Minibinder design against HlyU from Maritalea

The target is the transcriptional activator HlyU from Maritalea, or possibly one domain of it. The binding site centers on an exposed β-strand, with a helix near the start of the chain, a later helix and the C-terminal loop around it.

Target sequence: MSFFKKLFGGGDKAESGPKILGETTVEGLRIVAIEMRAGQEYQLCGRIERTHENGDMDAVQFIRADKLTSADMAEKATLAKGEQIIRERGKTLFDGGENV

Starting binder, 84 residues: SRARQSFLIEFPIEDGGETYDVEIWIYIDDDGTYTIKVKVRRKGDDDDDDDYYYYLRRLSLEEVIEVLERNNLRLALEVVRALQ

Predicted structure:
Amino acid sequence: MSFFKKLFGGGDKAESGPKILGETTVEGLRIVAIEMRAGQEYQLCGRIERTHENGDMDAVQFIRADKLTSADMAEKATLAKGEQIIRERGKTLFDGGENV
Amino acid sequence: SRARQSFLIEFPIEDGGETYDVEIWIYIDDDGTYTIKVKVRRKGDDDDDDDYYYYLRRLSLEEVIEVLERNNLRLALEVVRALQ
Repeated sequence: MSFFKKLFGGGDKAESGPKILGETTVEGLRIVAIEMRAGQEYQLCGRIERTHENGDMDAVQFIRADKLTSADMAEKATLAKGEQIIRERGKTLFDGGENV
Repeated sequence: SRARQSFLIEFPIEDGGETYDVEIWIYIDDDGTYTIKVKVRRKGDDDDDDDYYYYLRRLSLEEVIEVLERNNLRLALEVVRALQ
């Protein structure tokens, strides 16, 4: 079972995967803000996805130690961080970390 | 179709009055083994000369977990243990 399936549910992606706080698209890449509770706070947690025409997917899940006090703040901060990562890493984001 | 995922874990650390930003990349290579790349950067007005890197390559998932445990990287460990 792939890591993706383990973390976000089964192979045929059950609609009950992790709760998404929001999403956006930047430069053709999907940024997803993921709900990750830390007590009554939210961890800054998201993923950046690239889906190819043949259905293959690359993803980077990013997590920071920062905790946010509301889901709205977590969504906004996470999407902003995802955009920053895309701008800083560019086309090499999915090359397995060697070029980042 | 297939899915490939890597992880980026970031957190600050304090040492000697200085703040550093730590980036840990964890990704699976084509041969099914894992690589951990650690980058440490001093925060401040210095530019890019303060970067410090090391890599651990050709790791099993168990070895990734052991490295994170040995180095007390709890946030990273919680993320990686979700792979099991």

The binder's first strand pairs with the target strand, making backbone hydrogen bonds from target Met57 to Ala65. Its other strands reach the target's later helix and C-terminal loop, while its second helix rests near target Ile63. All structures and binding outcomes here come from computation, not experiment. Each round makes one change to the best design so far and is judged against that design.

Round 1 makes p.Glu10His, which is predicted to diminish binding sharply. Binder Glu10, in the first strand, forms salt bridges with target Arg64 and Lys81 and backbone hydrogen bonds with Ile63 and Ala65. The histidine variant has no reliable pose, so its contacts cannot be read. Losing a negative charge beside two positive ones is the likely cost, and the change is dropped.

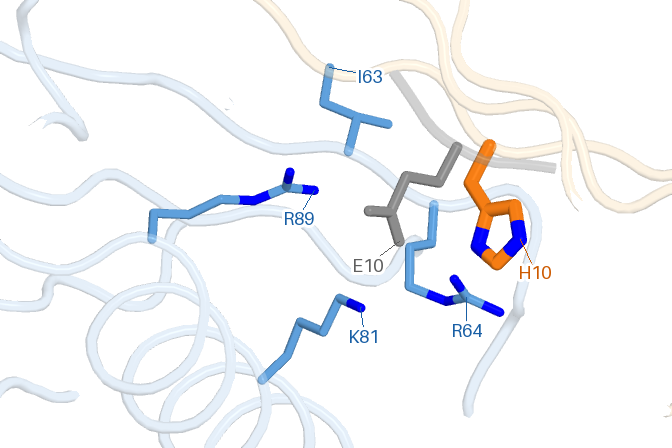
The p.Glu10His variant laid onto the earlier pose near target Ile63, Arg64 and Lys81, with the old side chain gray, the new one orange and target residues blue. Dashes in these pictures mark polar contacts in a single prediction; the discussion ignores those that don't recur across predictions.

In round 2, p.Leu83Val leaves the modelled interaction about the same. Neither side chain holds a steady contact with the target from this spot in the binder's second helix. A new hydrogen bond from binder Ser1 to the backbone of target Gly55 brings no clear benefit, and leucine stays.

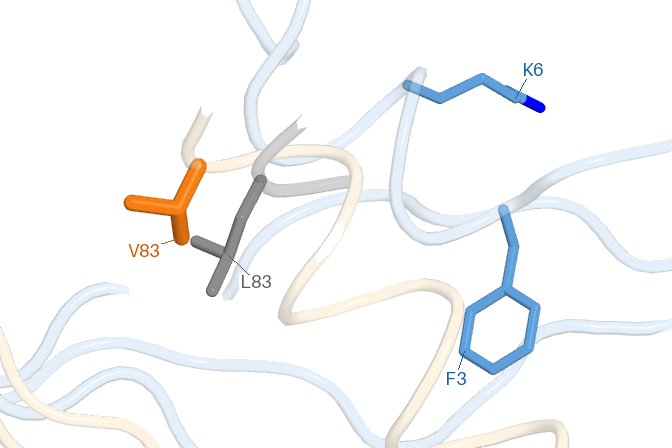
Close-up of p.Leu83Val with target Phe3 and Lys6.

Round 3 tries p.Leu8Phe, and the modelled interaction gets much weaker. Binder Leu8 sits in the paired strand, bonding to target Gln61 and Ile63 through its backbone while its side chain lies against Phe62 and Ile85. With phenylalanine, the complex cannot be placed with confidence. The ring is also hydrophobic, so its bulk and rigidity are the probable trouble. Leu8 is retained.

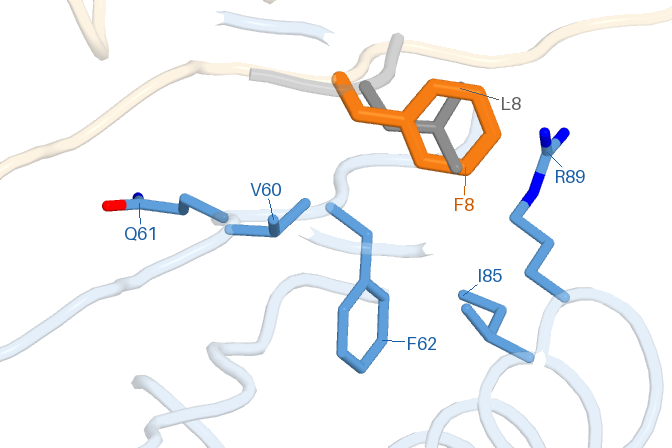
Close-up of p.Leu8Phe with target Val60, Phe62 and Ile85.

The change in round 4, p.Arg57Lys, is expected to make little difference. Arg57, in the binder's fourth strand, has a salt bridge with target Glu98, whereas lysine finds no lasting partner. The pose shifts and binder Arg2 no longer rests on target Asp56. This salt bridge seems dispensable, but with nothing gained, arginine remains.

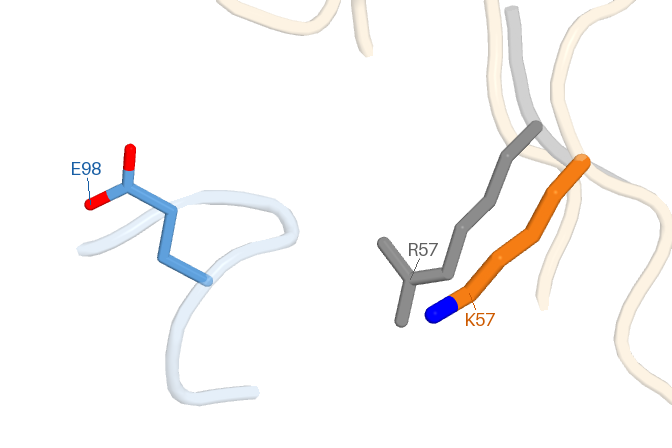
Close-up of p.Arg57Lys with target Glu98.

Round 5 brings p.Phe11Leu, which performs about equally in silico and is not adopted. Both residues only graze target Ala65 from the binder's first strand, so the ring probably adds little to the interface. Binder Arg2 again loses its packing against target Asp56 without evident cost.

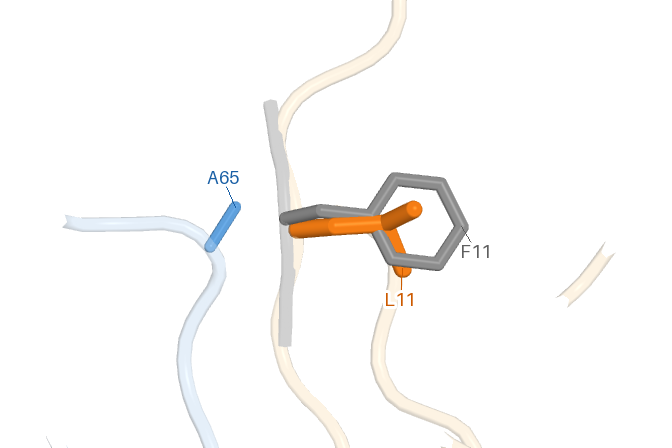
Close-up of p.Phe11Leu with target Ala65.

In round 6, p.Glu10Lys is predicted to destabilize the complex severely. The salt bridges from binder Glu10 to target Arg64 and Lys81 need an acid, and lysine would bring a third positive charge to the cluster. No dependable pose emerges. As with histidine, the missing carboxylate is the simplest explanation, here perhaps joined by repulsion. Glu10 stays.

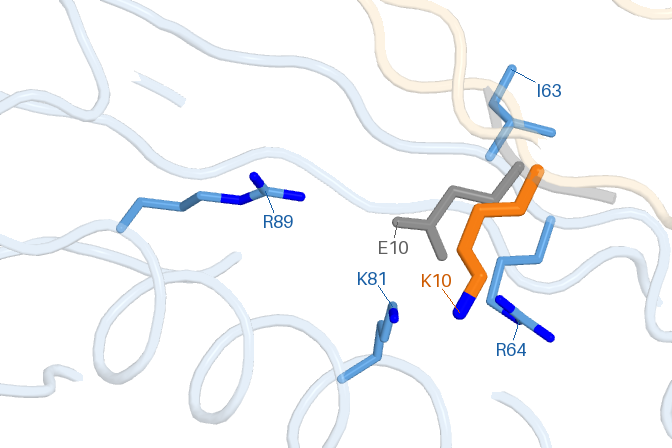
The p.Glu10Lys variant laid onto the earlier pose near target Arg64 and Lys81.

Round 7 makes p.Ala3Val, and the variant outperforms the best design so far in silico. Near the start of the binder's first strand, alanine touches target Phe4, while valine lies against Met57 on the partner strand. Valine offers more hydrophobic surface and favors strand geometry, either of which could firm up this end of the pairing. Val3 is carried forward.

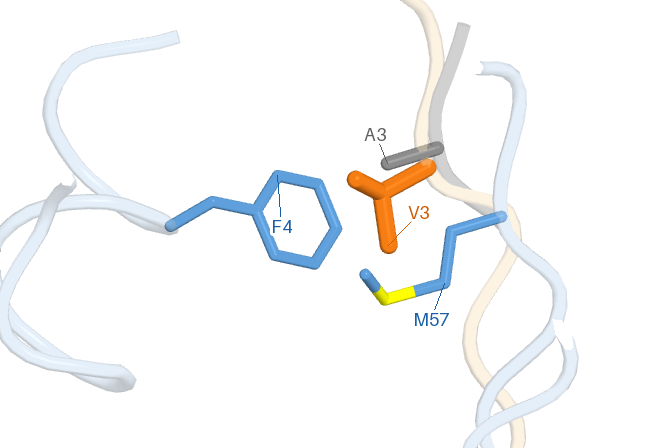
Close-up of p.Ala3Val with target Phe4 and Met57.

With p.Tyr55Arg in round 8, predicted binding holds roughly level. Tyr55, in the binder's fourth strand, brushes target Gly97 and Glu98, and arginine brushes Gly97 and Val100. The new positive charge forms no salt bridge with Glu98, so one light contact simply replaces another. Tyrosine is kept.

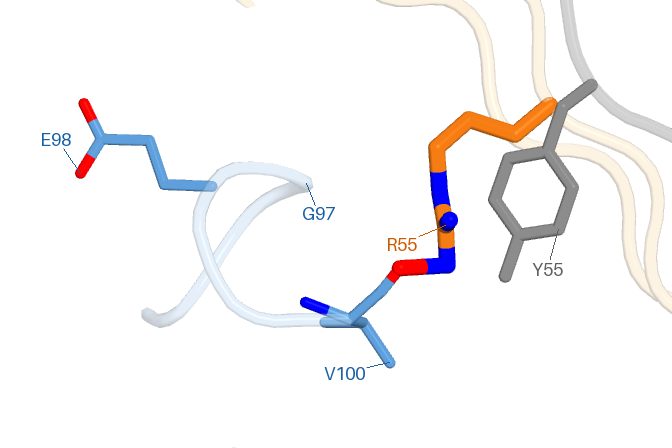
Close-up of p.Tyr55Arg with target Gly97, Glu98 and Val100.

Round 9 introduces p.Lys37Ile, which is expected to hurt badly. From the binder's third strand, Lys37 hydrogen bonds to the backbone of target Gly97 and Val100 in the C-terminal loop. Isoleucine is shorter and has no side-chain donor, and the variant yields no trustworthy pose. Losing this polar hold on the loop may be responsible. The change is discarded.

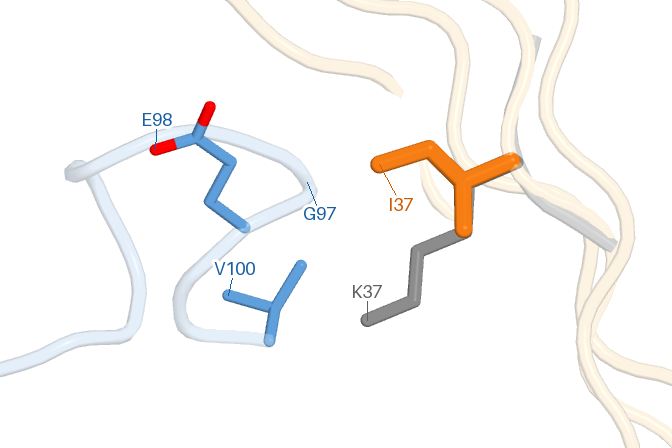
The p.Lys37Ile variant laid onto the earlier pose near target Gly97, Glu98 and Val100.

In round 10, p.Ala82Arg is predicted neither to boost nor to diminish binding appreciably. Ala82, in the binder's second helix, has no regular target contact, and the much longer arginine only just reaches target Met36. There seems to be room here but little for the side chain to engage, and alanine stays.

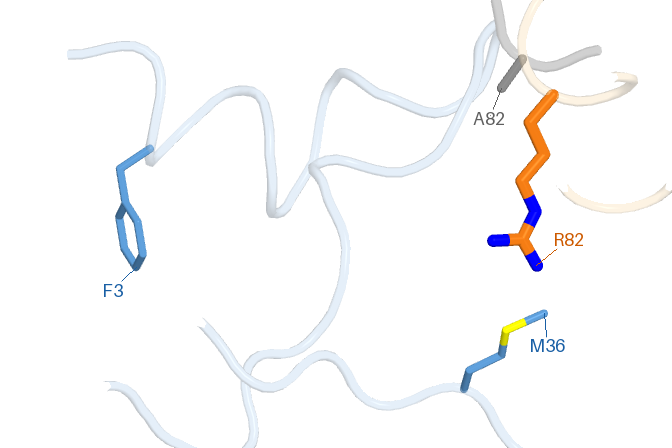
Close-up of p.Ala82Arg with target Phe3 and Met36.

Round 11 tests p.Glu23Lys, and the variant underperforms by a wide margin in silico. Glu23, in the binder's second strand, forms a salt bridge with Arg89 on the target's later helix. With lysine, the pose is too uncertain to interpret. Reversing the charge presumably trades attraction for repulsion, and the change is set aside.

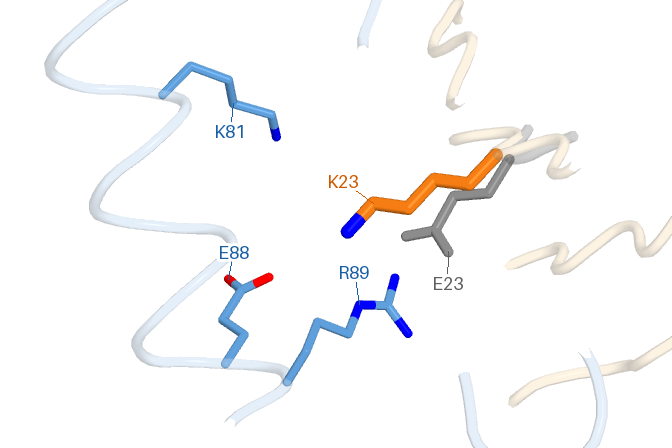
The p.Glu23Lys variant laid onto the earlier pose near target Lys81, Glu88 and Arg89.

Round 12 makes p.Glu23Leu, and the modelled interaction gets weaker. The salt bridge to target Arg89 disappears, with no steady contact from leucine to replace it. Hydrogen bonds from binder Tyr27 and Lys37 to the backbone of target Gly97 and Val100, respectively, also go. The smaller penalty than with lysine suggests that removing the acid costs something and reversing its charge costs more. Glu23 remains.

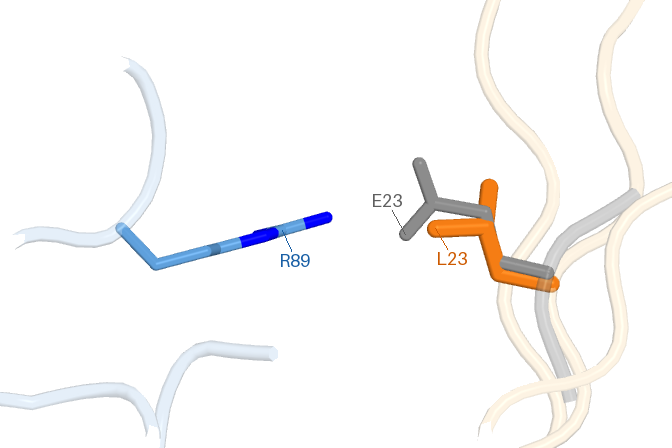
Close-up of p.Glu23Leu with target Arg89.

In round 13, p.Glu10Tyr is expected to hurt. Tyrosine lies against target Arg64 and Lys81 and keeps the backbone bond to Ile63, but both salt bridges and the bond to Ala65 are lost. In the shifted pose, binder Phe7 and Trp25 gain contacts with target Phe8 and Gly96, while binder Leu8 leaves target Ile85. The ring's packing may explain why it fares less poorly than histidine or lysine, yet glutamate beats all of them and stays.

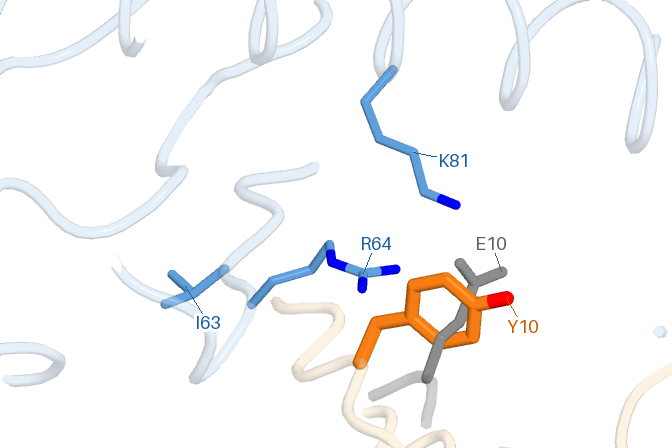
Close-up of p.Glu10Tyr with target Ile63, Arg64 and Lys81.

The change in round 14, p.Arg4Ala, is predicted to diminish binding and is dropped. Arginine and alanine make the same backbone hydrogen bonds from the binder's first strand to target Met57 and Ala59, so local contacts do not explain the result. Elsewhere, binder Leu8 loses target Ile85 and binder Tyr27 loses its hydrogen bond to target Gly97. Alanine's poorer fit to strand geometry could contribute.

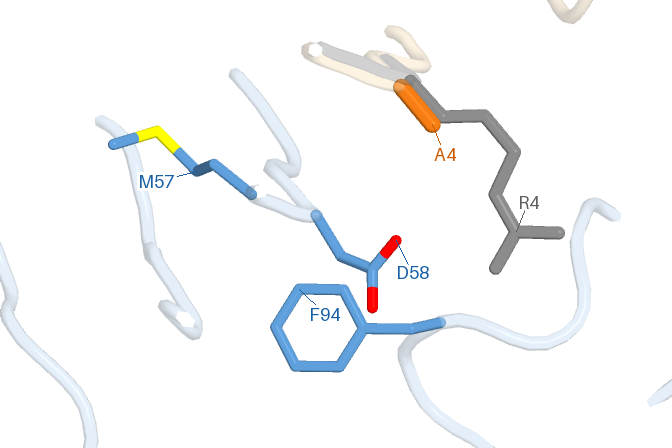
Close-up of p.Arg4Ala with target Met57, Asp58 and Phe94.

Round 15 makes p.Asp48Pro, which is predicted to stabilize the complex. The position lies in an aspartate-rich binder loop, and neither residue has a steady target contact. The pose shifts and binder Tyr27 loses its hydrogen bond to target Gly97, so the contacts offer no reason for the gain. Proline may stiffen the loop or ease its crowding of negative charge. Pro48 joins Val3 in the best design so far.

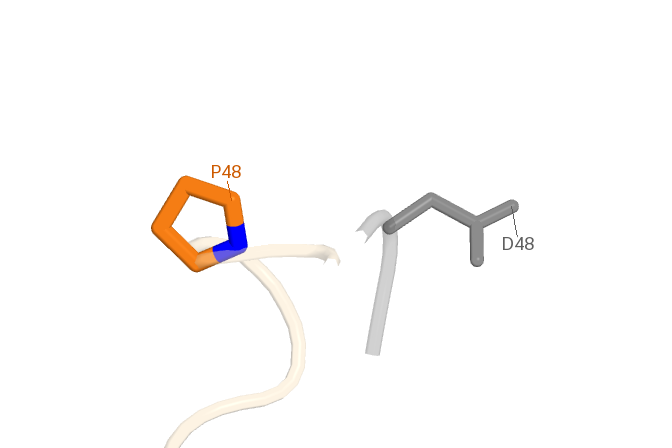
Close-up of p.Asp48Pro, with the old binder laid onto the new pose.

In round 16, p.Leu75Phe is predicted to boost binding substantially. Leu75, in the binder's second helix, rests on target Gln43 and Ile63. Phenylalanine keeps both and extends to Arg64 and Ala65. As the pose shifts, the backbone of binder Ala82 gains a hydrogen bond to target Lys6, and binder Leu83 meets target Phe3. The broad ring appears to cover this patch more fully and seat the helix against the target's N-terminal region. Phe75 is carried forward.

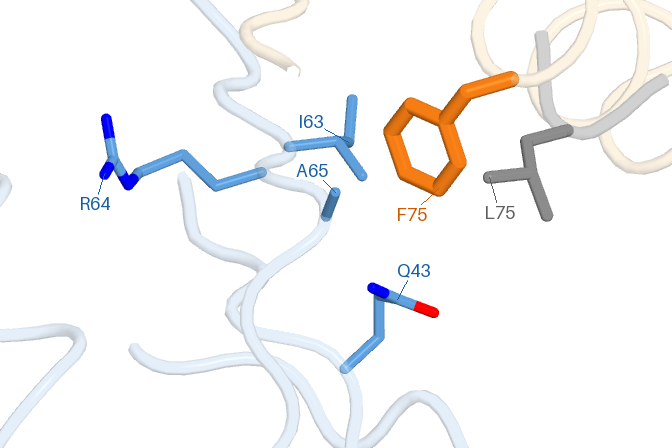
Close-up of p.Leu75Phe with target Gln43, Ile63, Arg64 and Ala65, the old binder laid onto the new pose.

Round 17 tries p.Phe7Tyr, with essentially no effect on predicted binding. Phe7, in the binder's first strand, contacts target Phe3, Leu7 and Gln61, and tyrosine keeps only Gln61. Binder Ser6 gains a hydrogen bond to the backbone of target Ala59, while binder Gln5 and Ala82 lose their contacts with target Ala59 and Lys6. These differences apparently offset one another or matter little, and phenylalanine stays.

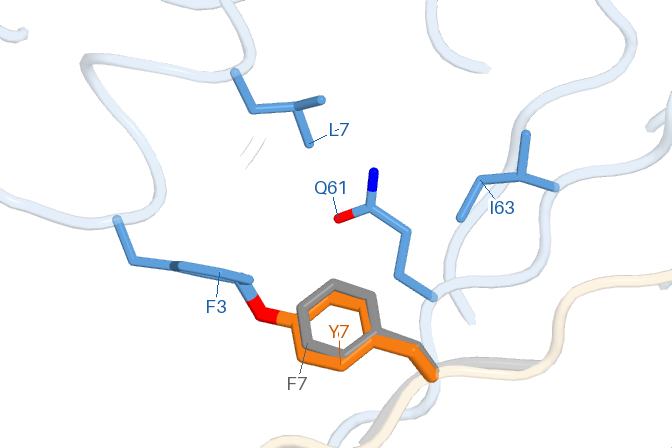
Close-up of p.Phe7Tyr with target Phe3, Leu7 and Gln61.

With p.Arg57Pro in round 18, the design underperforms in silico. Binder Arg57 now hydrogen bonds to the backbone of target Gly97, and proline makes no stable contact. The bond from binder Ala82 to target Lys6 also goes. Since lysine earlier lost contact here at no clear cost, the likelier cause is proline distorting the binder's fourth strand. Arginine is retained.

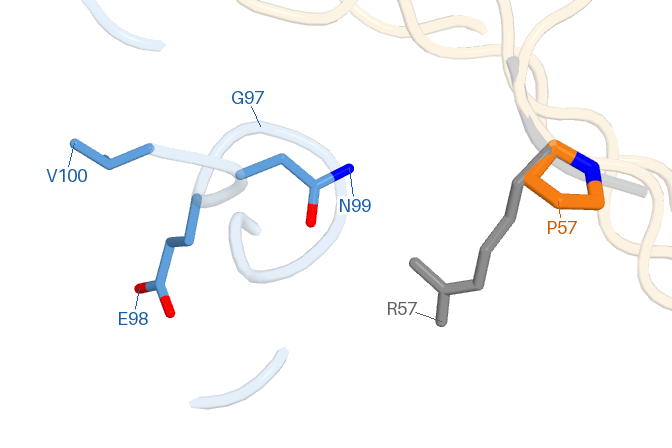
Close-up of p.Arg57Pro with target Gly97, Glu98, Asn99 and Val100.

Round 19 makes p.Phe75Gln, and the modelled interaction gets far weaker. Glutamine touches target Met36 and Gln43 but gives up Ile63, Arg64 and Ala65. The pose moves, separating binder Ala82 and Leu83 from target Lys6 and Phe3. A hydrogen bond from binder Gln5 to target Gln61 and a salt bridge from binder Arg57 to target Glu98 return without making up the loss. Together with the leucine result, this suggests the patch rewards a large hydrophobic face. Phe75 stays.

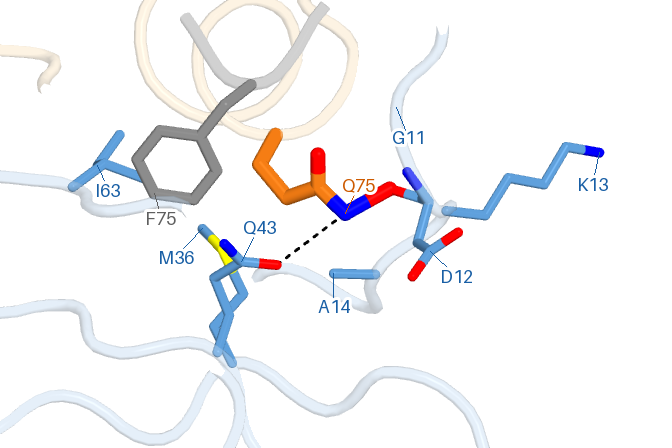
Close-up of p.Phe75Gln with target Met36, Gln43 and Ile63, the old binder laid onto the new pose.

The best design overall carries p.Ala3Val, p.Asp48Pro and p.Leu75Phe. It far outperforms the starting binder in silico, and its interface is predicted with confidence.

Final binder: SRVRQSFLIEFPIEDGGETYDVEIWIYIDDDGTYTIKVKVRRKGDDDPDDDYYYYLRRLSLEEVIEVLERNNLRFALEVVRALQ

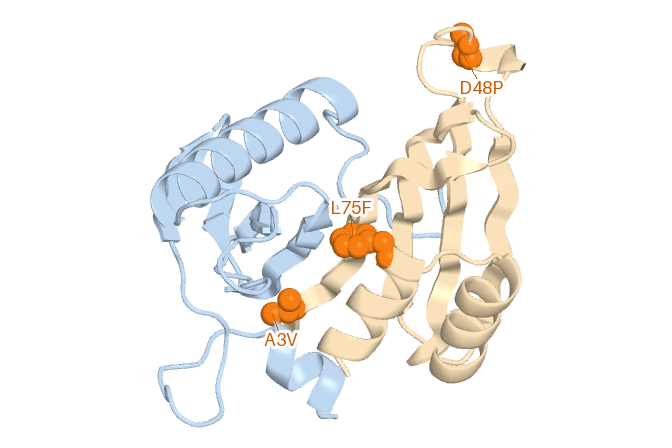
The whole final complex, with the target pale blue, the binder pale orange and side chains that differ from the start as orange spheres.

Against this target, the predictions favor a binder strand paired along target Met57 to Ala65, supported by well-fitted hydrophobic side chains. Those are valine at binder position 3 against target Met57, leucine at 8 against target Phe62 and Ile85, and phenylalanine at 75 over target Gln43 and Ile63 to Ala65. They also favor acids facing the target's basic residues, with binder Glu10 meeting Arg64 and Lys81 and binder Glu23 meeting Arg89.

For less certain reasons, the models prefer Arg4, Pro48 and Lys37 in the binder, although Lys37's hydrogen bonds to the target loop are absent from the final complex. Binder positions 7, 11, 55, 82 and 83 tolerate the substitutions tried. The changes predicted to do harm, and so to avoid, are removing or reversing either key acid, an aromatic ring at 8, isoleucine at 37, a polar side chain such as glutamine at 75, and alanine at 4 or proline at 57 within the binder's strands.